Researcher: The target is a DUF3447 domain-containing protein from Trichomonas vaginalis, possibly a single domain of it.

Target sequence: MSECLKYHDPNQVCMEHAIISHNIDFVTFLMNEYKLDISLYHCTVFKNLESFYVYFDQTNDINTCFAYSLKFNVTSLFEYFFSLGADIKAKNDCQQTALHCAADNNSKEMAEFLISHGANVNKKR

Starting nanobody, numbered sequentially along the chain: QVQLVETGGGLVQPGGSLRLSCTASGFDIRHQIMTWYRQAPGKQRELVAVIGPISGRANYTDSVRGRFTISRDNTKNMVYLQMNSLKPEDTAVYYCNVLDGNSWGQGTQVTVSS

In silico complex, binder last:
Amino acid sequence: MSECLKYHDPNQVCMEHAIISHNIDFVTFLMNEYKLDISLYHCTVFKNLESFYVYFDQTNDINTCFAYSLKFNVTSLFEYFFSLGADIKAKNDCQQTALHCAADNNSKEMAEFLISHGANVNKKR
Amino acid sequence: QVQLVETGGGLVQPGGSLRLSCTASGFDIRHQIMTWYRQAPGKQRELVAVIGPISGRANYTDSVRGRFTISRDNTKNMVYLQMNSLKPEDTAVYYCNVLDGNSWGQGTQVTVSS
Repeated sequence: MSECLKYHDPNQVCMEHAIISHNIDFVTFLMNEYKLDISLYHCTVFKNLESFYVYFDQTNDINTCFAYSLKFNVTSLFEYFFSLGADIKAKNDCQQTALHCAADNNSKEMAEFLISHGANVNKKR
Repeated sequence: QVQLVETGGGLVQPGGSLRLSCTASGFDIRHQIMTWYRQAPGKQRELVAVIGPISGRANYTDSVRGRFTISRDNTKNMVYLQMNSLKPEDTAVYYCNVLDGNSWGQGTQVTVSS
């Protein structure tokens, strides 16, 4: 049970705590009943794949999910979104491409996959 | 404890059909991307089909597209692979898993030969 519900209606901090604690039932409750947003950033930082997948199911935002996917260190995840037609140059809401995320994760294999499929290694933005 | 149990394999003639089943226990598949992989002797495990969480958007490797159908039953915690128009090159041990999973079942053998 989240402390956030003890004294008042939940807010985005409650959703962040639900994501941090990996409480998928509470995440879906907050989303459905209070229309709180699932933060992809917190999903990636705290390795919450279940909440990330709930976000994808609700939004069908292939390109944004592709751009975030490499931060999870799951080799097949970006291939999944790529197979669904993701734009390899898509940027997340922090203006990062999948190649930027691969570099942040120090993932040589993911970077090589992206380069072989046309990502620009010389682009700085 | 996470467990995945694959069933439904067997020996079939080319052009035949099989339906594979995967029973998951120790976790709820509803919020997971579920997959089927296959591994032929001497080869690496390869992705065959994938189904998204909840209502599930599916995709397939090119060699099985149009012949295989992945599906899920979240109330039974099960995933299926309907395999039609089977070919000798489909011969392999088939495994289900969550997309990022490291817990593998024993798989189910599919052998397609005349």

Modeller: The structures and the shifts in binding all come from computation, and none has been checked by measurement.

Researcher: What does R57K do, in the binder's CDR2?

Modeller: Predicted affinity stays about the same. The arginine only grazes the target's N60, I62 and Y80. The lysine rests against the target's F56 and N60, and the residue makes a backbone hydrogen bond with Y80. Both side chains are long and positive, and the added contacts bring no clear benefit, so R57 stays.

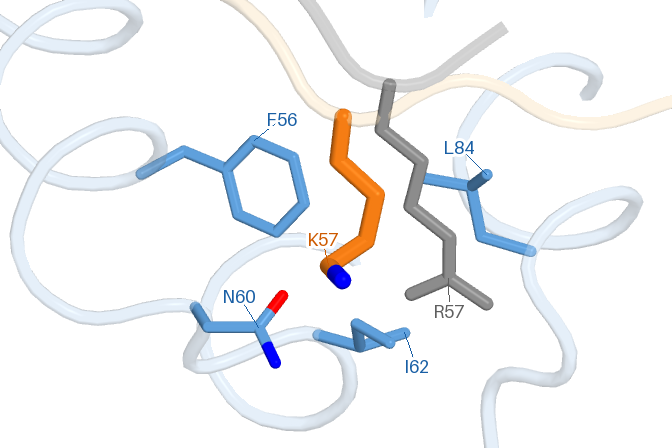
R57K beside the target's F56, N60, I62 and L84, with the old side chain in gray, the new one in orange and target residues in blue. Here and below, any dashes link polar atoms that lie close in one sampled model; the text goes by what most predictions agree on, which may be fewer bonds.

Researcher: And G52D, in the same loop?

Modeller: Predicted affinity decreases. The glycine lightly brushes the target's Y80, but the mutant has no reliable pose, so its contacts cannot be read. A short, charged side chain may be hard to accommodate near that aromatic surface. The parent sequence is unchanged.

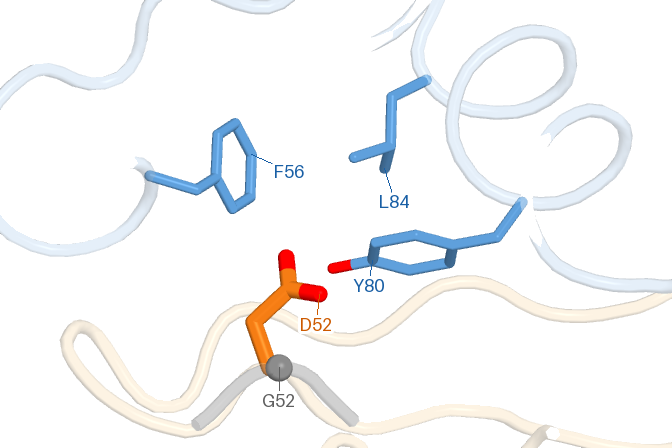
G52D laid onto the earlier design's pose, near the target's F56, Y80 and L84.

Researcher: How does D100G in CDR3 fare?

Modeller: It brings a large increase in predicted affinity. The aspartate lay against the target's L49 and V74, whereas the glycine only skims Y53, V74 and S76. Elsewhere, the binder's R30 gains a salt bridge to the target's D25, its P53 meets the target's D57, and its L99 forms a backbone hydrogen bond with the target's Y53. Pressing a charge against nonpolar residues costs it water without offering a partner, so removing it probably lets the binder settle better. This mutant becomes the parent sequence.

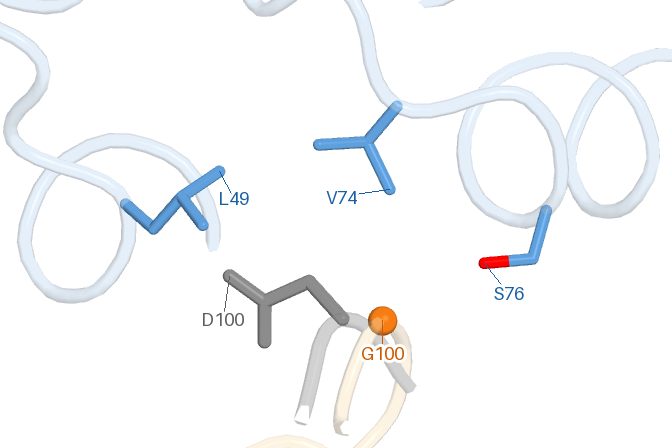
D100G with the target's L49, V74 and S76.

Researcher: What about R30Q, in CDR1?

Modeller: Predicted affinity decreases sharply. The arginine paired with the target's D25, while the glutamine holds no lasting contact with the target. Being shorter and neutral, it presumably cannot replace that attraction between opposite charges. R30 is retained.

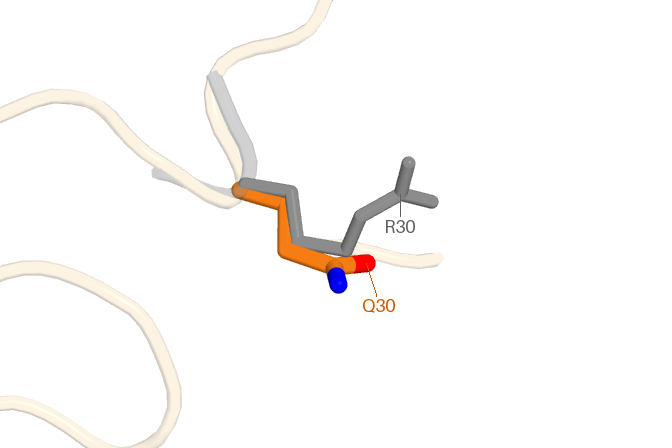
R30Q, with the old binder laid onto the new pose and no target residue near enough to draw.

Researcher: What happens with Q32L, also in CDR1?

Modeller: Predicted affinity increases. The glutamine donated a hydrogen bond to the target's E50, and the leucine instead lies against both E50 and Y53. The binder's G100 also gains a backbone hydrogen bond to the target's S76. Several contacts disappear: the binder's R30 with the target's D25, its I54 with the target's V54, and its S55 with the target's D57. The fit against the tyrosine may outweigh those losses, and the R30 salt bridge is evidently not needed in every favorable pose. Q32L joins D100G in the parent sequence.

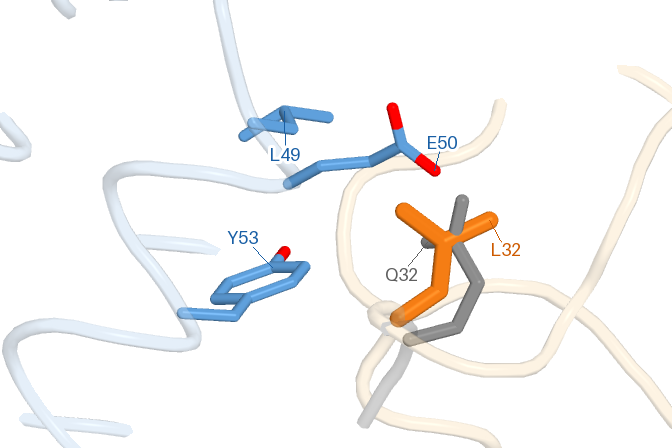
Q32L with the target's L49, E50 and Y53.

Researcher: How about I54L, in CDR2?

Modeller: The swap decreases predicted affinity. Neither side chain keeps a stable contact with the target, and the binder's R30 even regains its salt bridge to the target's D25, so the contacts do not explain the drop. The isoleucine stays.

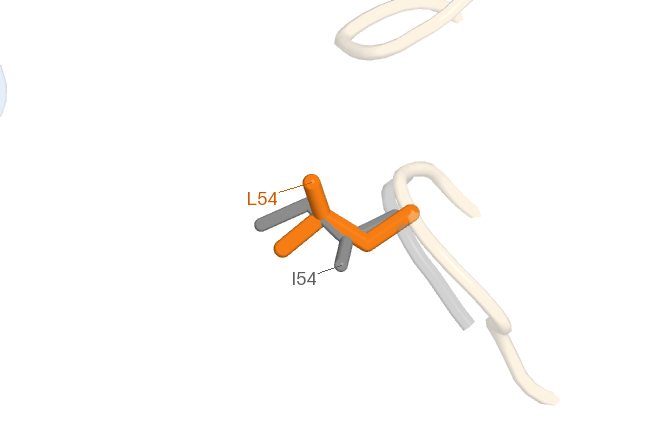
I54L, with no target residue close enough to be shown.

Researcher: What comes of L99F, in CDR3?

Modeller: A large decrease in predicted affinity. The leucine sits against the target's Y53, L77 and Y80. The phenylalanine keeps L77, Y80 and the backbone hydrogen bond with Y53, but its packing shifts from Y53 to S76. The binder's P53 also loses the target's Y53. Its R30 recovers the target's D25 and its I54 reaches the target's V54 and D57, without making up the difference. I infer that a broad, rigid ring fits this hydrophobic patch less well than leucine, so L99 remains.

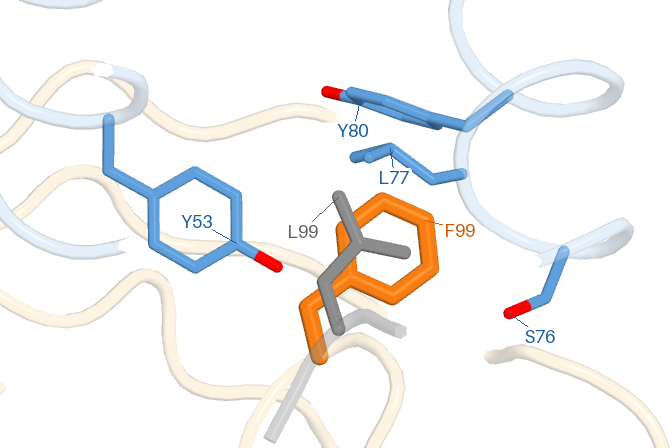
L99F among the target's Y53, S76, L77 and Y80.

Researcher: And I33V, in CDR1?

Modeller: Here predicted affinity decreases steeply. Both residues touch the target's Y53, and in the mutant the binder's I54 gains contact with the target's V54, while its I54 and S55 add backbone hydrogen bonds with the target's D57. None of that accounts for the loss. Valine is one carbon shorter and may fill the space beside the tyrosine less snugly. The parent sequence keeps I33.

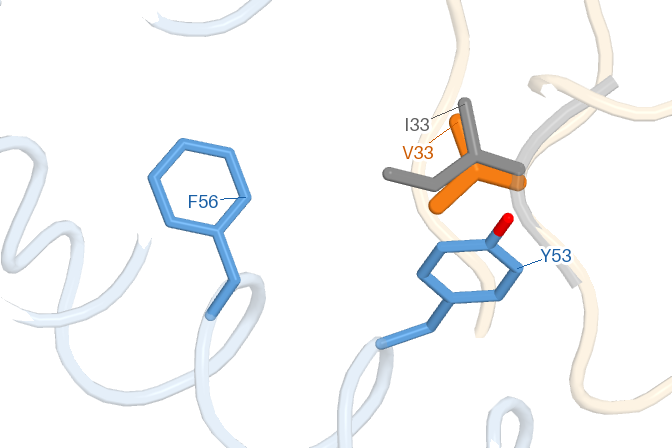
I33V next to the target's Y53 and F56.

Researcher: What does G52R do in CDR2?

Modeller: It increases predicted affinity. In this parent sequence the glycine has no consistent contact, whereas the arginine lies along the target's F56 and D57 and hydrogen-bonds to N60. The binder's R30 regains the target's D25, and its I54 picks up the target's V54 and a backbone hydrogen bond with D57, though its P53 leaves the target's Y53. Arginine's reach and positive charge plausibly suit a site with an aromatic ring and an acid, which would also fit the poorer result with short, negative aspartate. G52R is carried forward with Q32L and D100G.

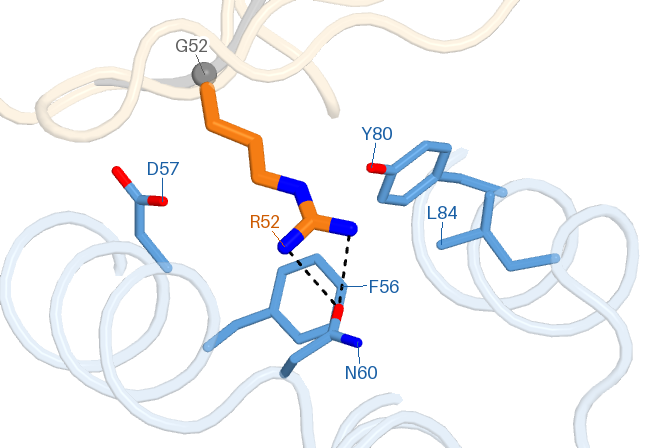
G52R with the target's F56, D57, N60, Y80 and L84.

Researcher: What is the effect of N59S, further along CDR2?

Modeller: There is little change in predicted affinity. The asparagine rests on the target's L84, and the smaller serine only just reaches Y80 and L84. That contact seems to contribute little, and the swap is not adopted.

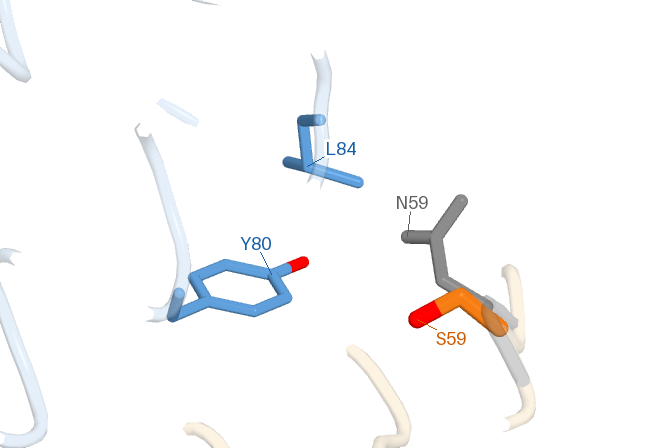
N59S near the target's Y80 and L84.

Researcher: And S55N, in that same loop?

Modeller: Predicted affinity decreases with this one. The serine hydrogen-bonds to the target's D57, and there is a backbone hydrogen bond between them as well. The asparagine hardly reaches D57. The binder's R52 and P53 also lose their packing against D57, and its I54 comes away from the target's V54. A small hydroxyl probably lets the loop sit close to the acid, while the larger amide pushes it off. S55 is kept.

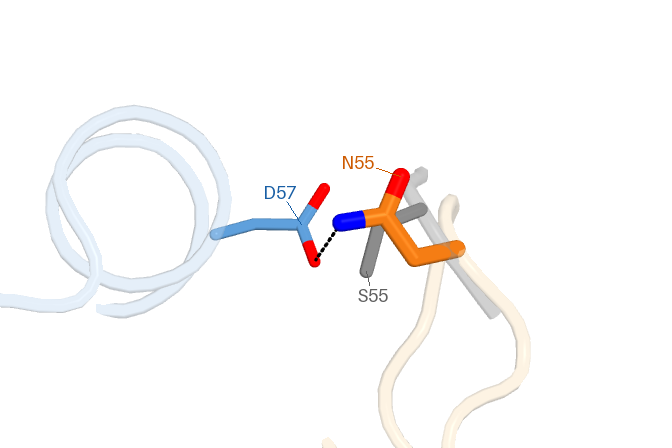
S55N beside the target's D57.

Researcher: What does I54L do now that the parent sequence carries R52?

Modeller: This time predicted affinity is essentially unchanged. Both isoleucine and leucine lie against the target's V54 and make a backbone hydrogen bond with D57, although the mutant loses the salt bridge from the binder's R30 to the target's D25. Either side chain appears able to cover the valine in this pose. The same swap was unfavorable before, so its predicted effect depends on the surrounding loop. I54 stays.

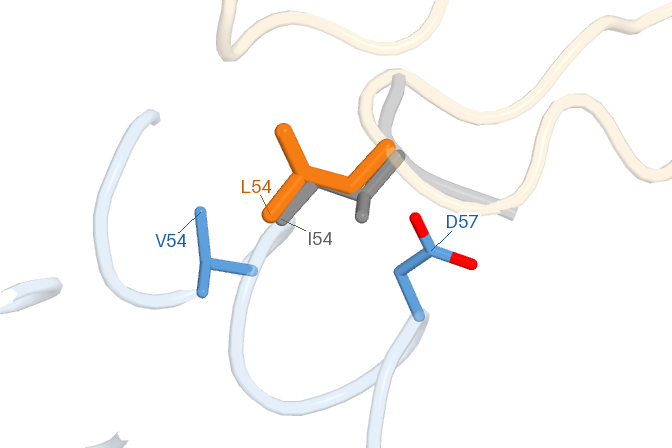
I54L with the target's V54 and D57.

Researcher: How does H31Y in CDR1 compare?

Modeller: Predicted affinity holds about level. The histidine sits against the target's I24, E50 and V54. The tyrosine keeps all three, adds T28 and hydrogen-bonds to D25. There seems to be room for either ring, but an exposed hydrogen bond competes with water and may add little. The parent sequence retains H31.

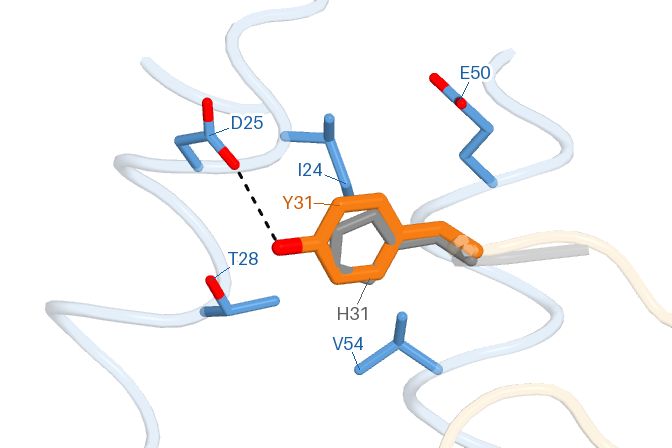
H31Y among the target's I24, D25, T28, E50 and V54.

Researcher: What about N59F, back in CDR2?

Modeller: It leaves predicted affinity much as it was. Where the asparagine touches the target's L84, the phenylalanine spreads over Y80, S83 and L84. Covering more of this surface brings no clear reward, so the swap is left out.

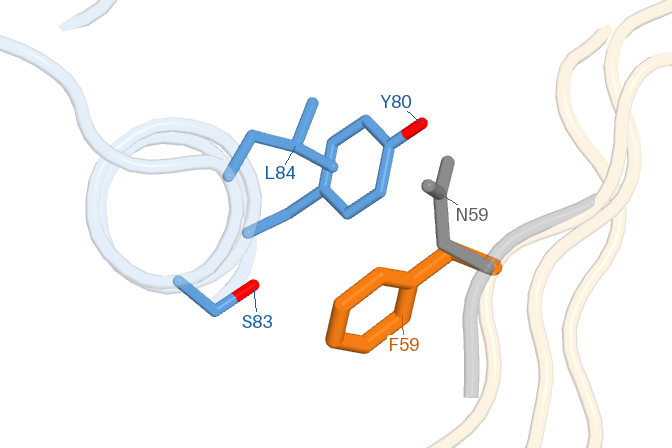
N59F with the target's Y80, S83 and L84.

Researcher: And N59E at that position?

Modeller: Again, predicted affinity barely moves. The glutamate keeps the asparagine's contact with the target's L84, and both leans on Y80 and hydrogen-bonds to it. With small, aromatic and acidic residues all faring alike, this is probably a tolerant edge of the interface. N59 remains.

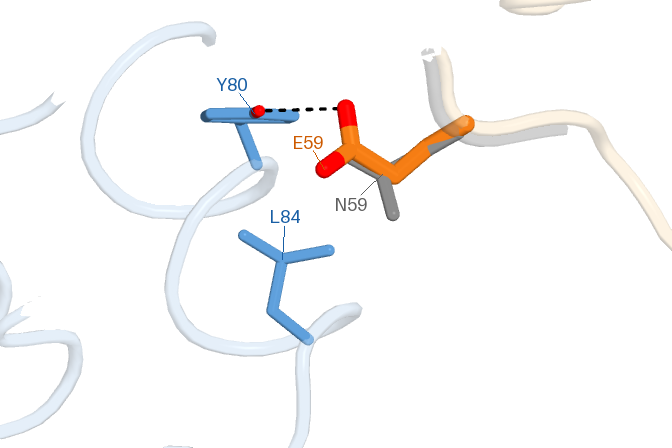
N59E beside the target's Y80 and L84.

Researcher: What does L32N do in CDR1?

Modeller: Predicted affinity is about equal to that of the parent sequence. The leucine touches the target's E50 and Y53, while the asparagine touches only Y53. The two have similar shapes, and both reach the tyrosine, which the original glutamine did not. Shape may therefore matter more here than hydrophobicity, although glutamine was compared in an earlier background. L32 is kept.

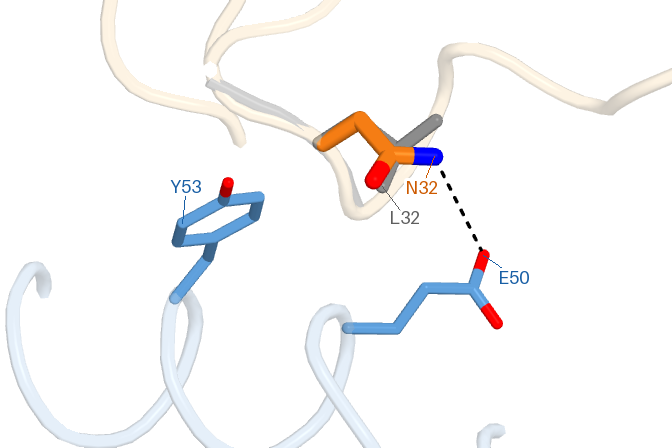
L32N with the target's E50 and Y53.

Researcher: Which design comes out best overall?

Modeller: Q32L/G52R/D100G, with a large increase in predicted affinity over the start and a confidently modelled interface.

Its sequence is: QVQLVETGGGLVQPGGSLRLSCTASGFDIRHLIMTWYRQAPGKQRELVAVIRPISGRANYTDSVRGRFTISRDNTKNMVYLQMNSLKPEDTAVYYCNVLGGNSWGQGTQVTVSS

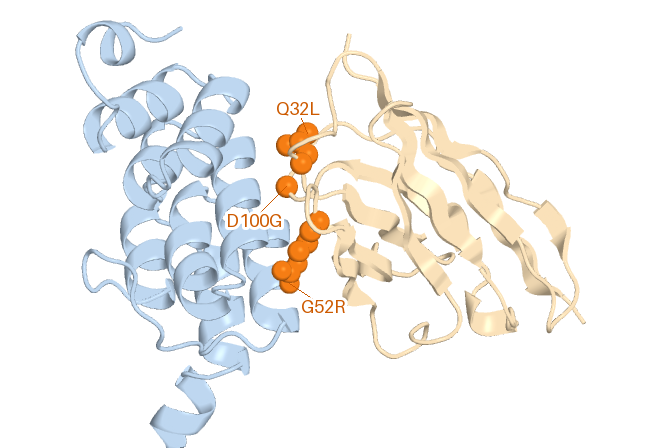
The whole final complex, with the target in pale blue, the binder in pale orange and side chains that differ from the start as orange spheres.

Researcher: What does this target want from a binder?

Modeller: The predictions favor closely fitted side chains around the target's Y53, L77 and Y80. In the binder, that means isoleucine at 33, leucine at 99 and a leucine-shaped residue at 32, with glycine at 100 beside the target's V74 and S76. Around the target's F56, D57 and N60, they favor arginine at binder position 52 and a small hydrogen-bonding serine at 55. They also favor arginine at binder position 30, near the target's D25, even though its salt bridge comes and goes.

Binder position 31 accepts either ring tried, 57 either positive residue, and 59 a wide range, while isoleucine is the safer choice at 54. The predictions argue against aspartate at binder positions 52 and 100, glutamine at 30, shrinking I33, and enlarging L99 or S55. Extra contacts alone are a poor guide, since several mutants gain them with no increase in predicted affinity.